Mutations in a nanobody designed against an S24 family peptidase

A lone tyrosine was the only aromatic residue at the binding site of the target, an S24 family peptidase from Alphaproteobacteria. The rest of the site mixed aliphatic side chains with charged ones, most of them acidic.

Target sequence: MHNADIRQRLDRMIRDRGSDYASLSRIIGRNPAYIQQFIKRGVPRRLSELDRKRLAQHFGIPESQLGAPESAPARPPAESLLPSSISYPSPQSALAIPFLDVGASAGDGTDPDSEKHTAALLFEPRYARTLASANPTALSAITVTGDSMFPTLSDGDQIIVDTADSARLRDGIYVIRVDGALLVKRLSLHPATRRLSIRSDNSSYPSYDNVDPADVEIIGRVRWVGRTLT

Starting nanobody (VHH) sequence: QVQLVESGGALVQPGGSLRLSCAASGFLFRANNMRWYRQAPGKEREWVATIQRVGDLTAYEDSVKGRFTISRDDARNTVYLQMNSLKPEDTAVYYCAKRYFSISPGQPGTSWGQGTQVTVSS

Folding the sequences together gives this model.
């Protein structure tokens, strides 16, 4: 990469981030004119290794974009399917998927000033978005109890429910409320009658056919299951 | 326990307007379709309007189409019925309702509010 390209790239990054030259110079431990002189006057002719490292770290880019030698691409070894390092997101960047409190007594359980100690599943926000039909803030978590959905779901499984995904009822696994209880069931629509079948995947449990879908309290569609294996 | 509390019923002149409210508790409001029914003196309850839980999908009985509008506010657990161009035949007790499916005996049922009186008289 030519030095002129490096200076143009650095100048663009500074502009895009809303930084200024003097502030950036001080961040890397240089006099306030340093970055301006590099970009505008070409002095020094190239960044020192330390300056390049500090700038790359500040902008979150590889040093090769600032003129460091890049490793030649190599045929991936068999172990290249395993990451050589793991990057952990900060806790502030995680999206919390709260457990759904449908246990009952909170008929309007939306007191925003209440101090609640709610358990949650923490996900990287991009992954959480792949689970949601619209907004990941509509995702809720539930712990499965019982075996009515065995073998698809087991007692103790954690499921993520998209509570916004019930506008067009589709065949799938849903959380519904019946007689005050939360149930996890397989729902399907009859193609001719548009009537609902409510089924357990465990054949030891009853099915209900010809149900009007409008009469069923549908909490949301199950999109994910997590299971602690023994 | 399911509770539905209607309000806003009044005496109005023909051609007038009225807005009914129904405050709901004891269930997950946003997960339920909500309905308005009415019962005129000496008559059976009749369905008036439904609003689905998602997508703002609505349906109306033919005699109220274009005059009545059902809406919901999920943040306040409240369903509304805006009634315009009121006629004497709209005189009734108006009920907020939710239907439910019950495993025992595998049949639907209805939870009702106490009702609010609407009287349209010249």
């Amino acid at each position: 990469m030519h030095n002129a390209d490096i200076r143009q790239r650095l100048d663009r990054m500074i502009r895009d981030r809303g930084s200024d030259y003097a502030s950036l110079s001080r961040i890397i431990g240089r006099n306030p004119a340093y970055i301006q002189q590099f970009i505008k006057r070409g002095v020094p002719r190239r960044l020192s290794e330390l300056d390049r490292k500090r700038l790359a770290q500040h902008f979150g880019i590889p040093e090769s974009q600032l003129g460091a030698p890049e490793s030649a691409p190599a045929r991936p070894p068999a172990e290249s399917l395993l990451p050589s390092s793991i990057s952990y997101p900060s806790p502030q960047s995680a999206l919390a998927i709260p457990f759904l409190d449908v246990g009952a007594s909170a008929g309007d359980g939306t007191d925003p000033d209440s101090e609640k100690h709610t358990a949650a599943l923490l996900f990287e926000p991009r992954y959480a978005r792949t689970l949601a039909s619209a907004n990941p803030t509509a995702l809720s978590a539930i712990t499965v109890t019982g075996d009515s959905m065995f073998p698809t779901l087991s007692d103790g499984d954690q499921i993520i429910v998209d509570t916004a995904d019930s506008a067009r009822l589709r065949d799938g696994i849903y959380v519904i409320r019946v007689d005050g209880a939360l149930l996890v069931k397989r729902l399907s629509l009859h193609p001719a009658t548009r009537r609902l079948s409510i089924r357990s995947d465990n054949s030891s449990y009853p099915s209900y056919d010809n149900v009007d879908p409008a009469d069923v309290e549908i909490i949301g569609r199950v999109r994910w299951v997590g299971r602690t294996l023994t | 326990q399911v509770q539905l509390v209607e309000s806003g019923g009044a005496l109005v002149q023909p051609g007038g307007s009225l807005r009914l409210s129904c405050a709901a508790s004891g269930f997950l409001f946003r997960a339920n379709n909500m309905r308005w029914y009415r019962q005129a003196p000496g008559k059976e309850r009749e369905w008036v309007a439904t609003i689905q839980r998602v997508g703002d999908l609505t349906a109306y009985e033919d005699s109220v189409k274009g005059r009545f509008t059902i809406s919901r506010d999920d943040a306040r657990n409240t369903v509304y019925l805006q009634m315009n161009s009121l006629k004497p035949e709209d005189t009734a007790v108006y009920y907020c309702a939710k239907r439910y499916f019950s495993i025992s005996p595998g049949q639907p049922g209805t939870s009702w509010g106490q009702g609010t009186q609407v009287t349209v008289s010249s």

All structures and binding outcomes were computed rather than measured. Residues were numbered sequentially along each chain, not by an antibody scheme. Each mutant was made from, and compared with, the best nanobody so far, called the template.

Variant Ala31Leu behaved as a severely compromised binder in the prediction. In CDR1 of the starting nanobody, Ala31 rested against target Glu217, whereas the mutant could not be placed reliably on the target. Leucine may have been too bulky for this template.

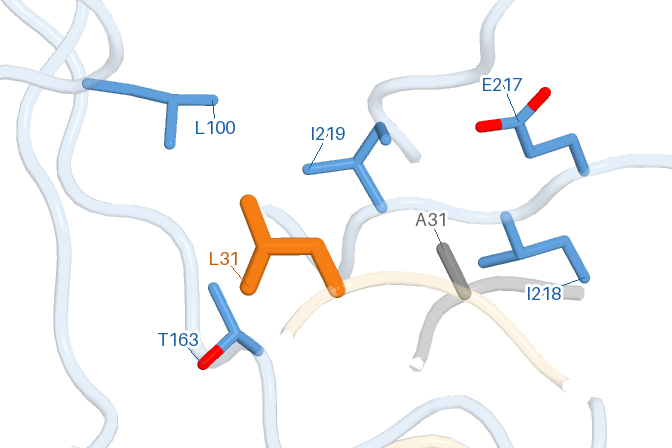
Ala31Leu is shown near target Thr163, Glu217, Ile218 and Ile219, with the old side chain gray, the new one orange and target residues blue. Throughout, dashed lines are the polar contacts of just the one model drawn; the text counts only contacts that most of the models share.

In the Ile103Asn variant, the predicted hold on the target was much weaker. Ile103 in CDR3 had packed against target Val178 and Tyr208 and made a backbone hydrogen bond to Asp179. No dependable complex emerged with asparagine, whose polar amide probably suited this hydrophobic patch poorly.

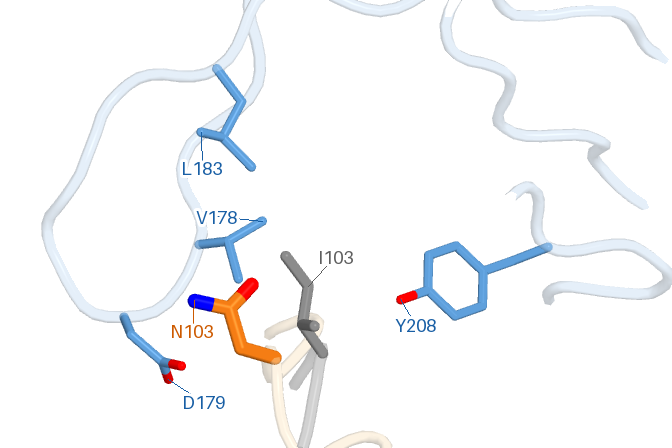
Ile103Asn is shown with target Val178, Asp179, Leu183 and Tyr208.

The Asn32Leu/Ser102Arg/Ile103Asn variant's predicted affinity sank far below the template's. The mutations replaced the hydrogen-bonding partners of target Glu217 (Asn32 in CDR1) and Asp179 (Ser102 in CDR3), and the binding mode became uncertain. Because Ile103Asn was damaging alone, the other two could not be judged.

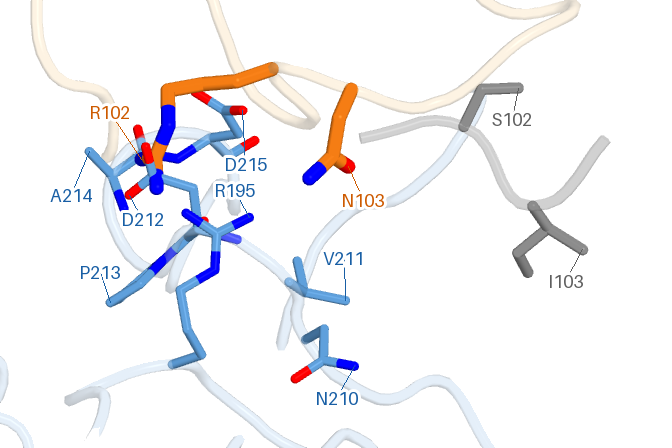
Ser102Arg and Ile103Asn are overlaid on the template's pose, with target Arg195 and Asn210 through Asp215.

The computed binding call for Leu28Ile/Ser104Arg/Pro108Ser was a gain, and this mutant became the template. In CDR1, Ile28 kept leucine's contact with target Ile219 and added a backbone hydrogen bond to Glu217. In CDR3, Arg104 only grazed target Asp179, as serine had, and Ser108 lost proline's marginal contact with Asp215.

Elsewhere, Ala31 gained a main-chain hydrogen bond with target Ile218, Arg53 reached target Ser166 and Phe101 reached target Val216, while Ile103 lost contact with target Val178. The new backbone bonds suggested a better-seated CDR1, although this mutant alone could not show which mutation was responsible.

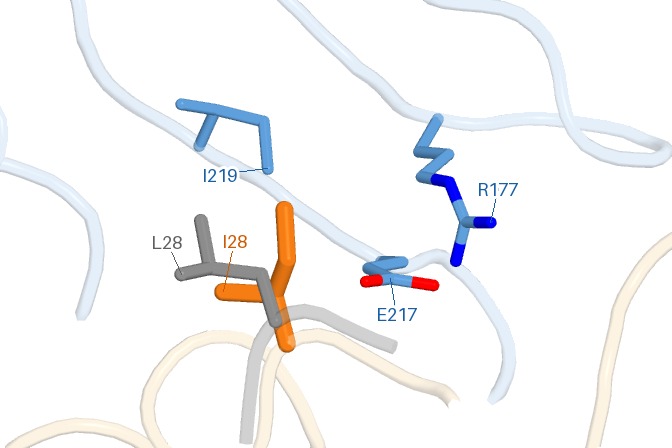
Leu28Ile is shown with target Arg177, Glu217 and Ile219.

Variant Ala31Leu, made on the new template, was modelled as a much poorer binder. Leucine retained alanine's contact with target Ile219 but lost the packing against Glu217 and the main-chain bond with Ile218. Ile28 also separated from target Ile219, and Arg53 from target Ser166 and Val216, as though the larger side chain had pushed its neighbours away.

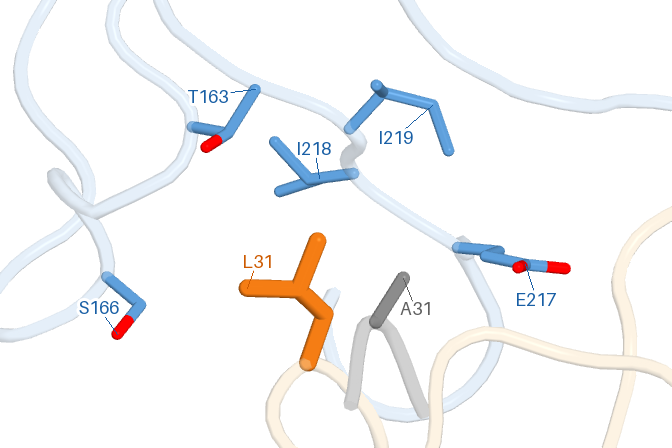
Ala31Leu is shown with target Thr163, Ser166, Glu217, Ile218 and Ile219.

In the Ala31His variant, the modelled hold on the target was far weaker. Like leucine, histidine touched target Ile219 but gave up Glu217 and Ile218, and Ile28 lost its packing. Similar results from two chemically different side chains pointed to size as the problem in this template.

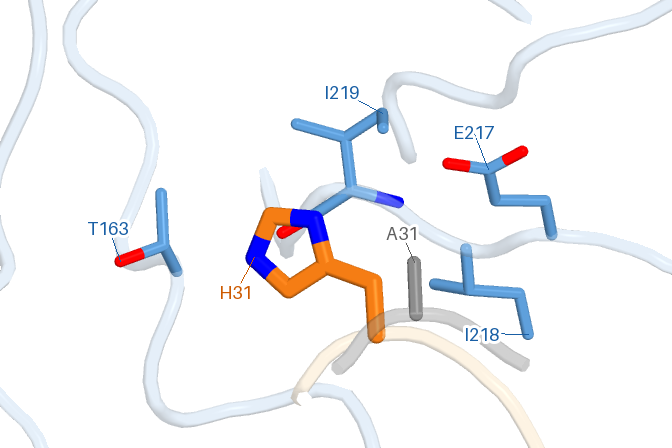
Ala31His is shown with target Thr163, Glu217, Ile218 and Ile219.

The Ile28Phe/Arg30Ser/Ala31Leu variant's expected affinity fell well below the template's. It enlarged two CDR1 residues facing target Glu217 and Ile219 and shortened Arg30, which had lain against target Thr163. No convincing arrangement of the complex was found, and Ala31Leu alone could have accounted for the loss.

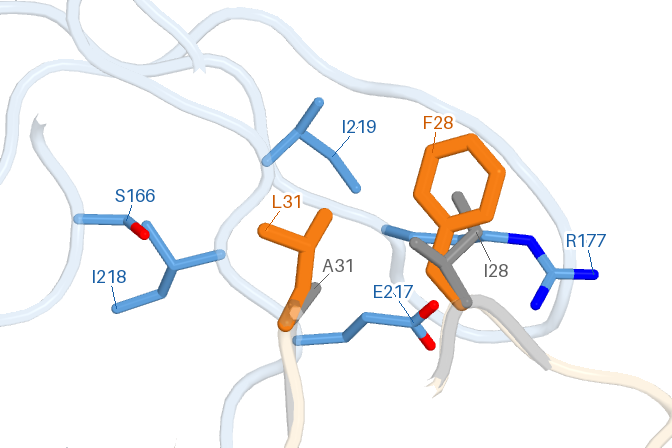
Ile28Phe and Ala31Leu are overlaid on the template's pose, with target Ser166, Arg177 and Glu217 through Ile219.

The predicted binding call for Gly26Ala/Phe27Asn/Arg99Lys was a large loss. In CDR1, Gly26 and Phe27 had only brushed target Arg177, and Phe27 also Glu217, whereas Arg99 in CDR3 had packed against target Asp215 and formed a salt bridge with it. The mutant's placement was uncertain. Lysine kept the charge but may have lacked arginine's reach and geometry, although a change in CDR1 shape was also plausible.

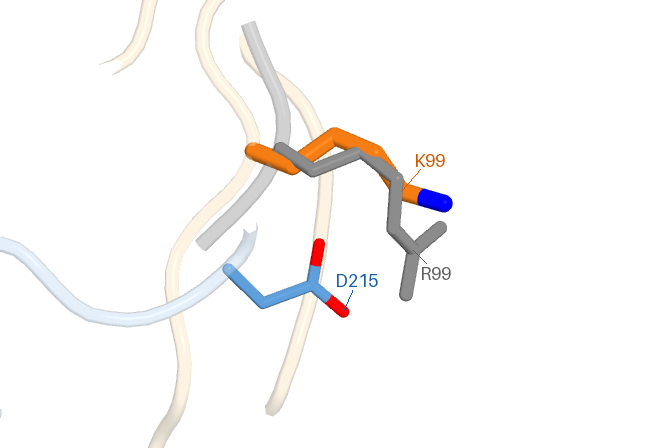
Arg99Lys is shown with target Asp215.

Variant Arg30Leu/Arg99Lys/Ser102Tyr was computed to be a greatly weakened binder. The original residues had engaged target Thr163, Asp215 and Asp179, respectively, and no reliable contacts could be assigned to their replacements. Arg99Lys again fell under suspicion, but the loss of Arg30 or crowding by the new tyrosine could also have been responsible.

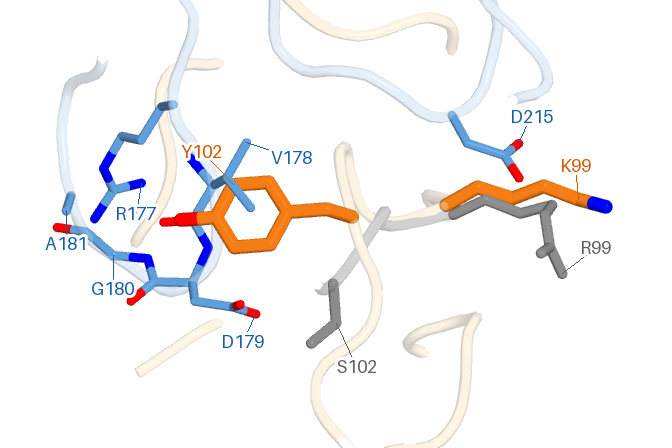
Ser102Tyr and Arg99Lys are overlaid on the template's pose, with target Arg177 through Ala181 and Asp215.

In the Ile28Val/Arg53Pro/Tyr100His variant, the predicted hold was sharply reduced. Arg53 in CDR2 had packed against target Ser166 and Ile218 and hydrogen-bonded to the backbone of Pro213 and Val216, bonds that proline cannot donate. Valine also shortened the side chain facing target Ile219, while Tyr100 in CDR3 had scarcely met target Asp215. With no trustworthy complex, the three effects could not be separated.

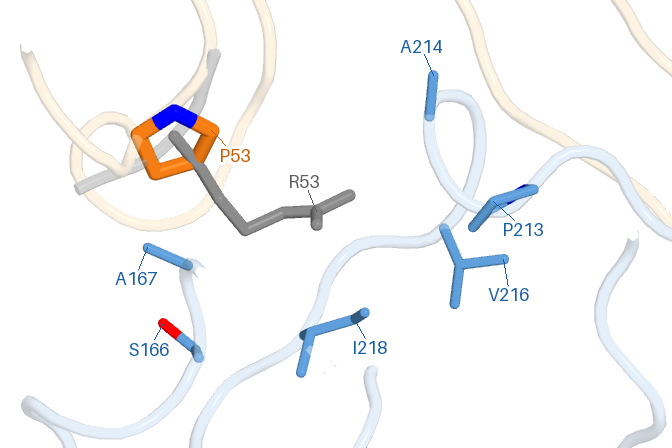
Arg53Pro is overlaid on the template's pose, with target Ser166, Pro213, Val216 and Ile218.

The Ile28Leu variant's computed affinity dropped far below the template's. Leucine preserved both the backbone bond to target Glu217 and the contact with Ile219, but the nanobody shifted, and Ala31 lost its contacts with target Glu217 and Ile218. This reversion isolated one mutation of the earlier triple mutant and suggested that the β-branched isoleucine helped to position CDR1.

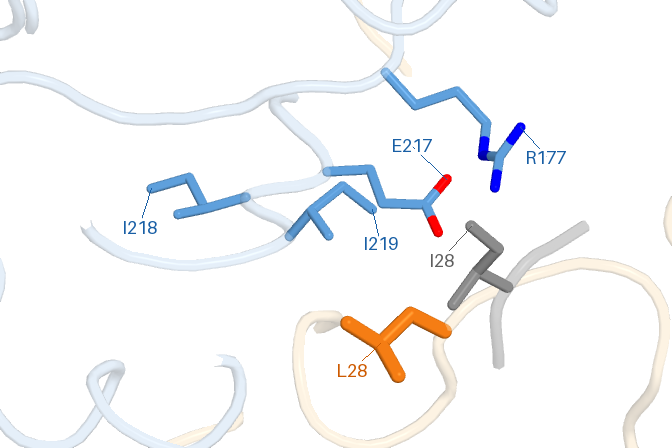
Ile28Leu is shown with target Arg177, Glu217, Ile218 and Ile219.

The modelled binding call for Phe101Ile was a heavy loss. Phe101 in CDR3 had nestled among target Val178, Ile198, Tyr208, Val211, Asp215 and Val216, with a main-chain hydrogen bond to Asp215. The mutant had no well-defined binding mode. Isoleucine, although hydrophobic, probably could not fill the space occupied by the aromatic ring.

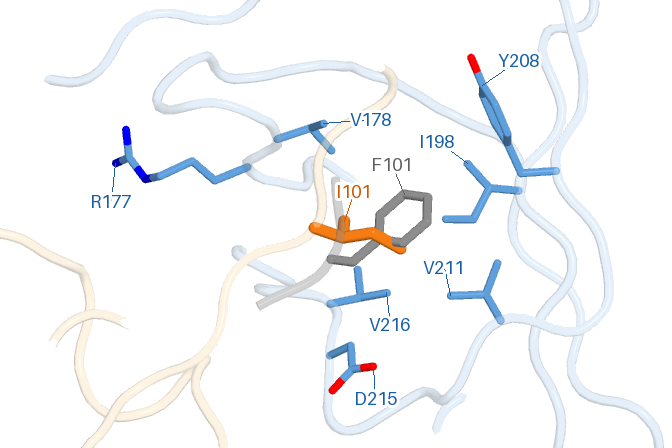
Phe101Ile is shown with target Val178, Ile198, Tyr208, Val211, Asp215 and Val216.

Variant Ile103Met behaved as an improved binder in the prediction and became the template. Methionine kept isoleucine's contact with target Tyr208 and its backbone bond to Asp179, while regaining Val178 and reaching Leu183. Together with the asparagine result, this suggested that the patch favored a hydrophobic side chain, particularly a long, flexible one.

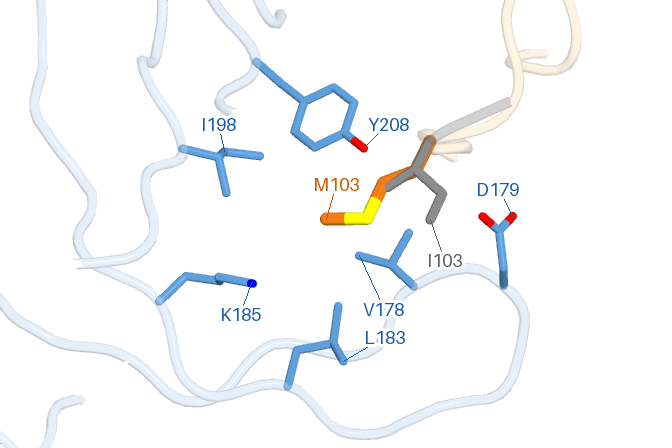
Ile103Met is shown with target Val178, Asp179, Leu183 and Tyr208.

In the Phe29Val variant, the predicted hold on the target was stronger, and the mutation was carried forward. Neither residue at this CDR1 position made lasting contact with the target. Ile28 lost its packing against target Ile219, and Arg53 lost hydrogen bonds to the backbone of target Ser166 and Val216, so the contacts did not explain the gain.

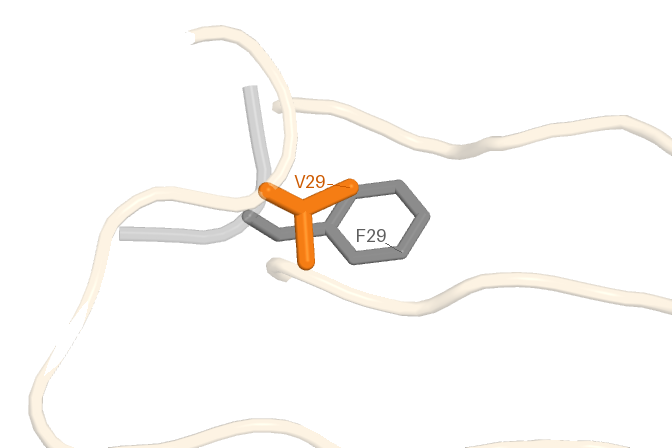
Phe29Val is shown with no target residue close enough to be drawn.

The Ala31Leu variant's predicted affinity stayed about level with that of the template, which now carried Met103 and Val29. Leucine packed against target Glu217 as well as Ile219, but the main-chain bond with Ile218 disappeared, as did Arg53's contact with that residue. The intervening mutations had apparently made leucine tolerable, perhaps by reducing reliance on the exact fit of CDR1. Alanine was retained.

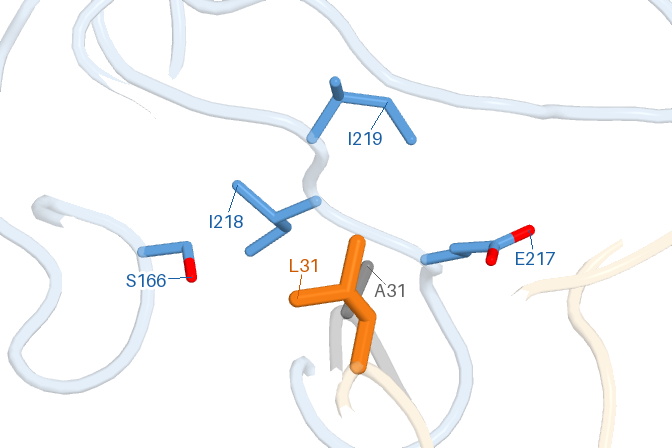
Ala31Leu is shown with target Ser166, Glu217, Ile218 and Ile219.

The computed binding call for Ile28Glu was essentially no change, and the template was kept. Glutamate maintained the backbone bond to target Glu217 and added a salt bridge with Arg177, while Arg30 gained a hydrogen bond to the backbone of target Ile219. Asn32, however, lost its hydrogen bond to target Glu217, which may have offset these additions.

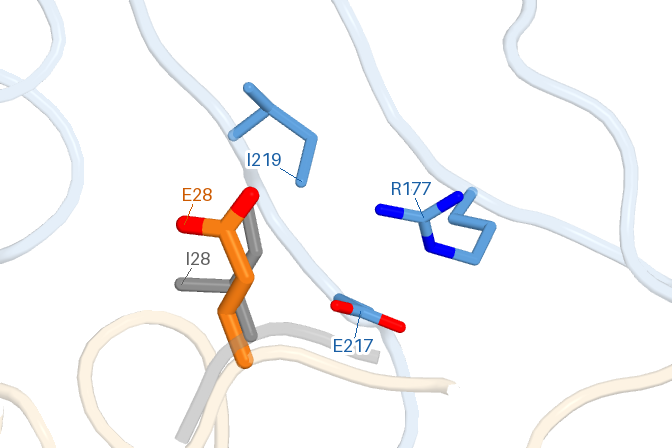
Ile28Glu is shown with target Arg177, Glu217 and Ile219.

The best design overall was Leu28Ile/Phe29Val/Ile103Met/Ser104Arg/Pro108Ser. Its interface was modelled with confidence, and it was predicted to bind far better than the starting nanobody.

Final sequence: QVQLVESGGALVQPGGSLRLSCAASGFIVRANNMRWYRQAPGKEREWVATIQRVGDLTAYEDSVKGRFTISRDDARNTVYLQMNSLKPEDTAVYYCAKRYFSMRPGQSGTSWGQGTQVTVSS

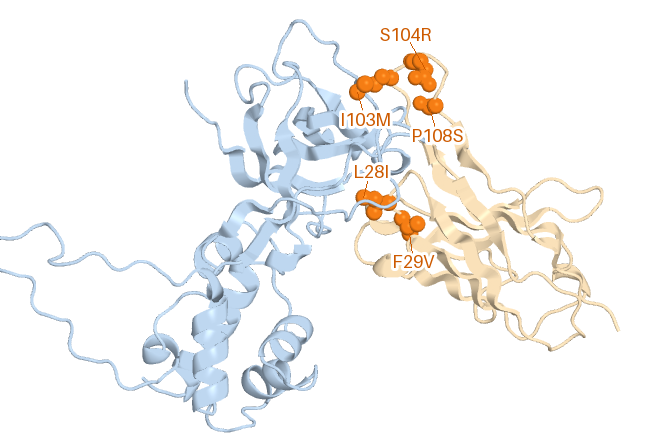
The whole final complex is shown with the target pale blue, the nanobody pale orange and the side chains that differ from the start as orange spheres.

Overall, the predictions favored a hydrophobic CDR3 anchor against target Val178 and Tyr208, with an aromatic ring at nanobody position 101 and a long nonpolar side chain at 103. Polar partners met the surrounding acids: Arg99 paired with target Asp215, Asn32 with target Glu217, and Ser102 and Arg104 with target Asp179, where Arg104 formed a salt bridge in the final model. Arg53 lay against target Ile218. None of these supporting residues was mutated alone, so their individual value remained uncertain.

In CDR1, the predictions favored residues compatible with backbone bonds to target Glu217 and Ile218: isoleucine at 28, where glutamate did about as well in the final template, and alanine at 31. Valine was preferred to phenylalanine at 29 despite making no steady contact. The changes to avoid were isoleucine in place of the ring at 101, a short polar residue at 103 and leucine at 28. Bulk at 31 was costly in the earlier templates and at best neutral in the last.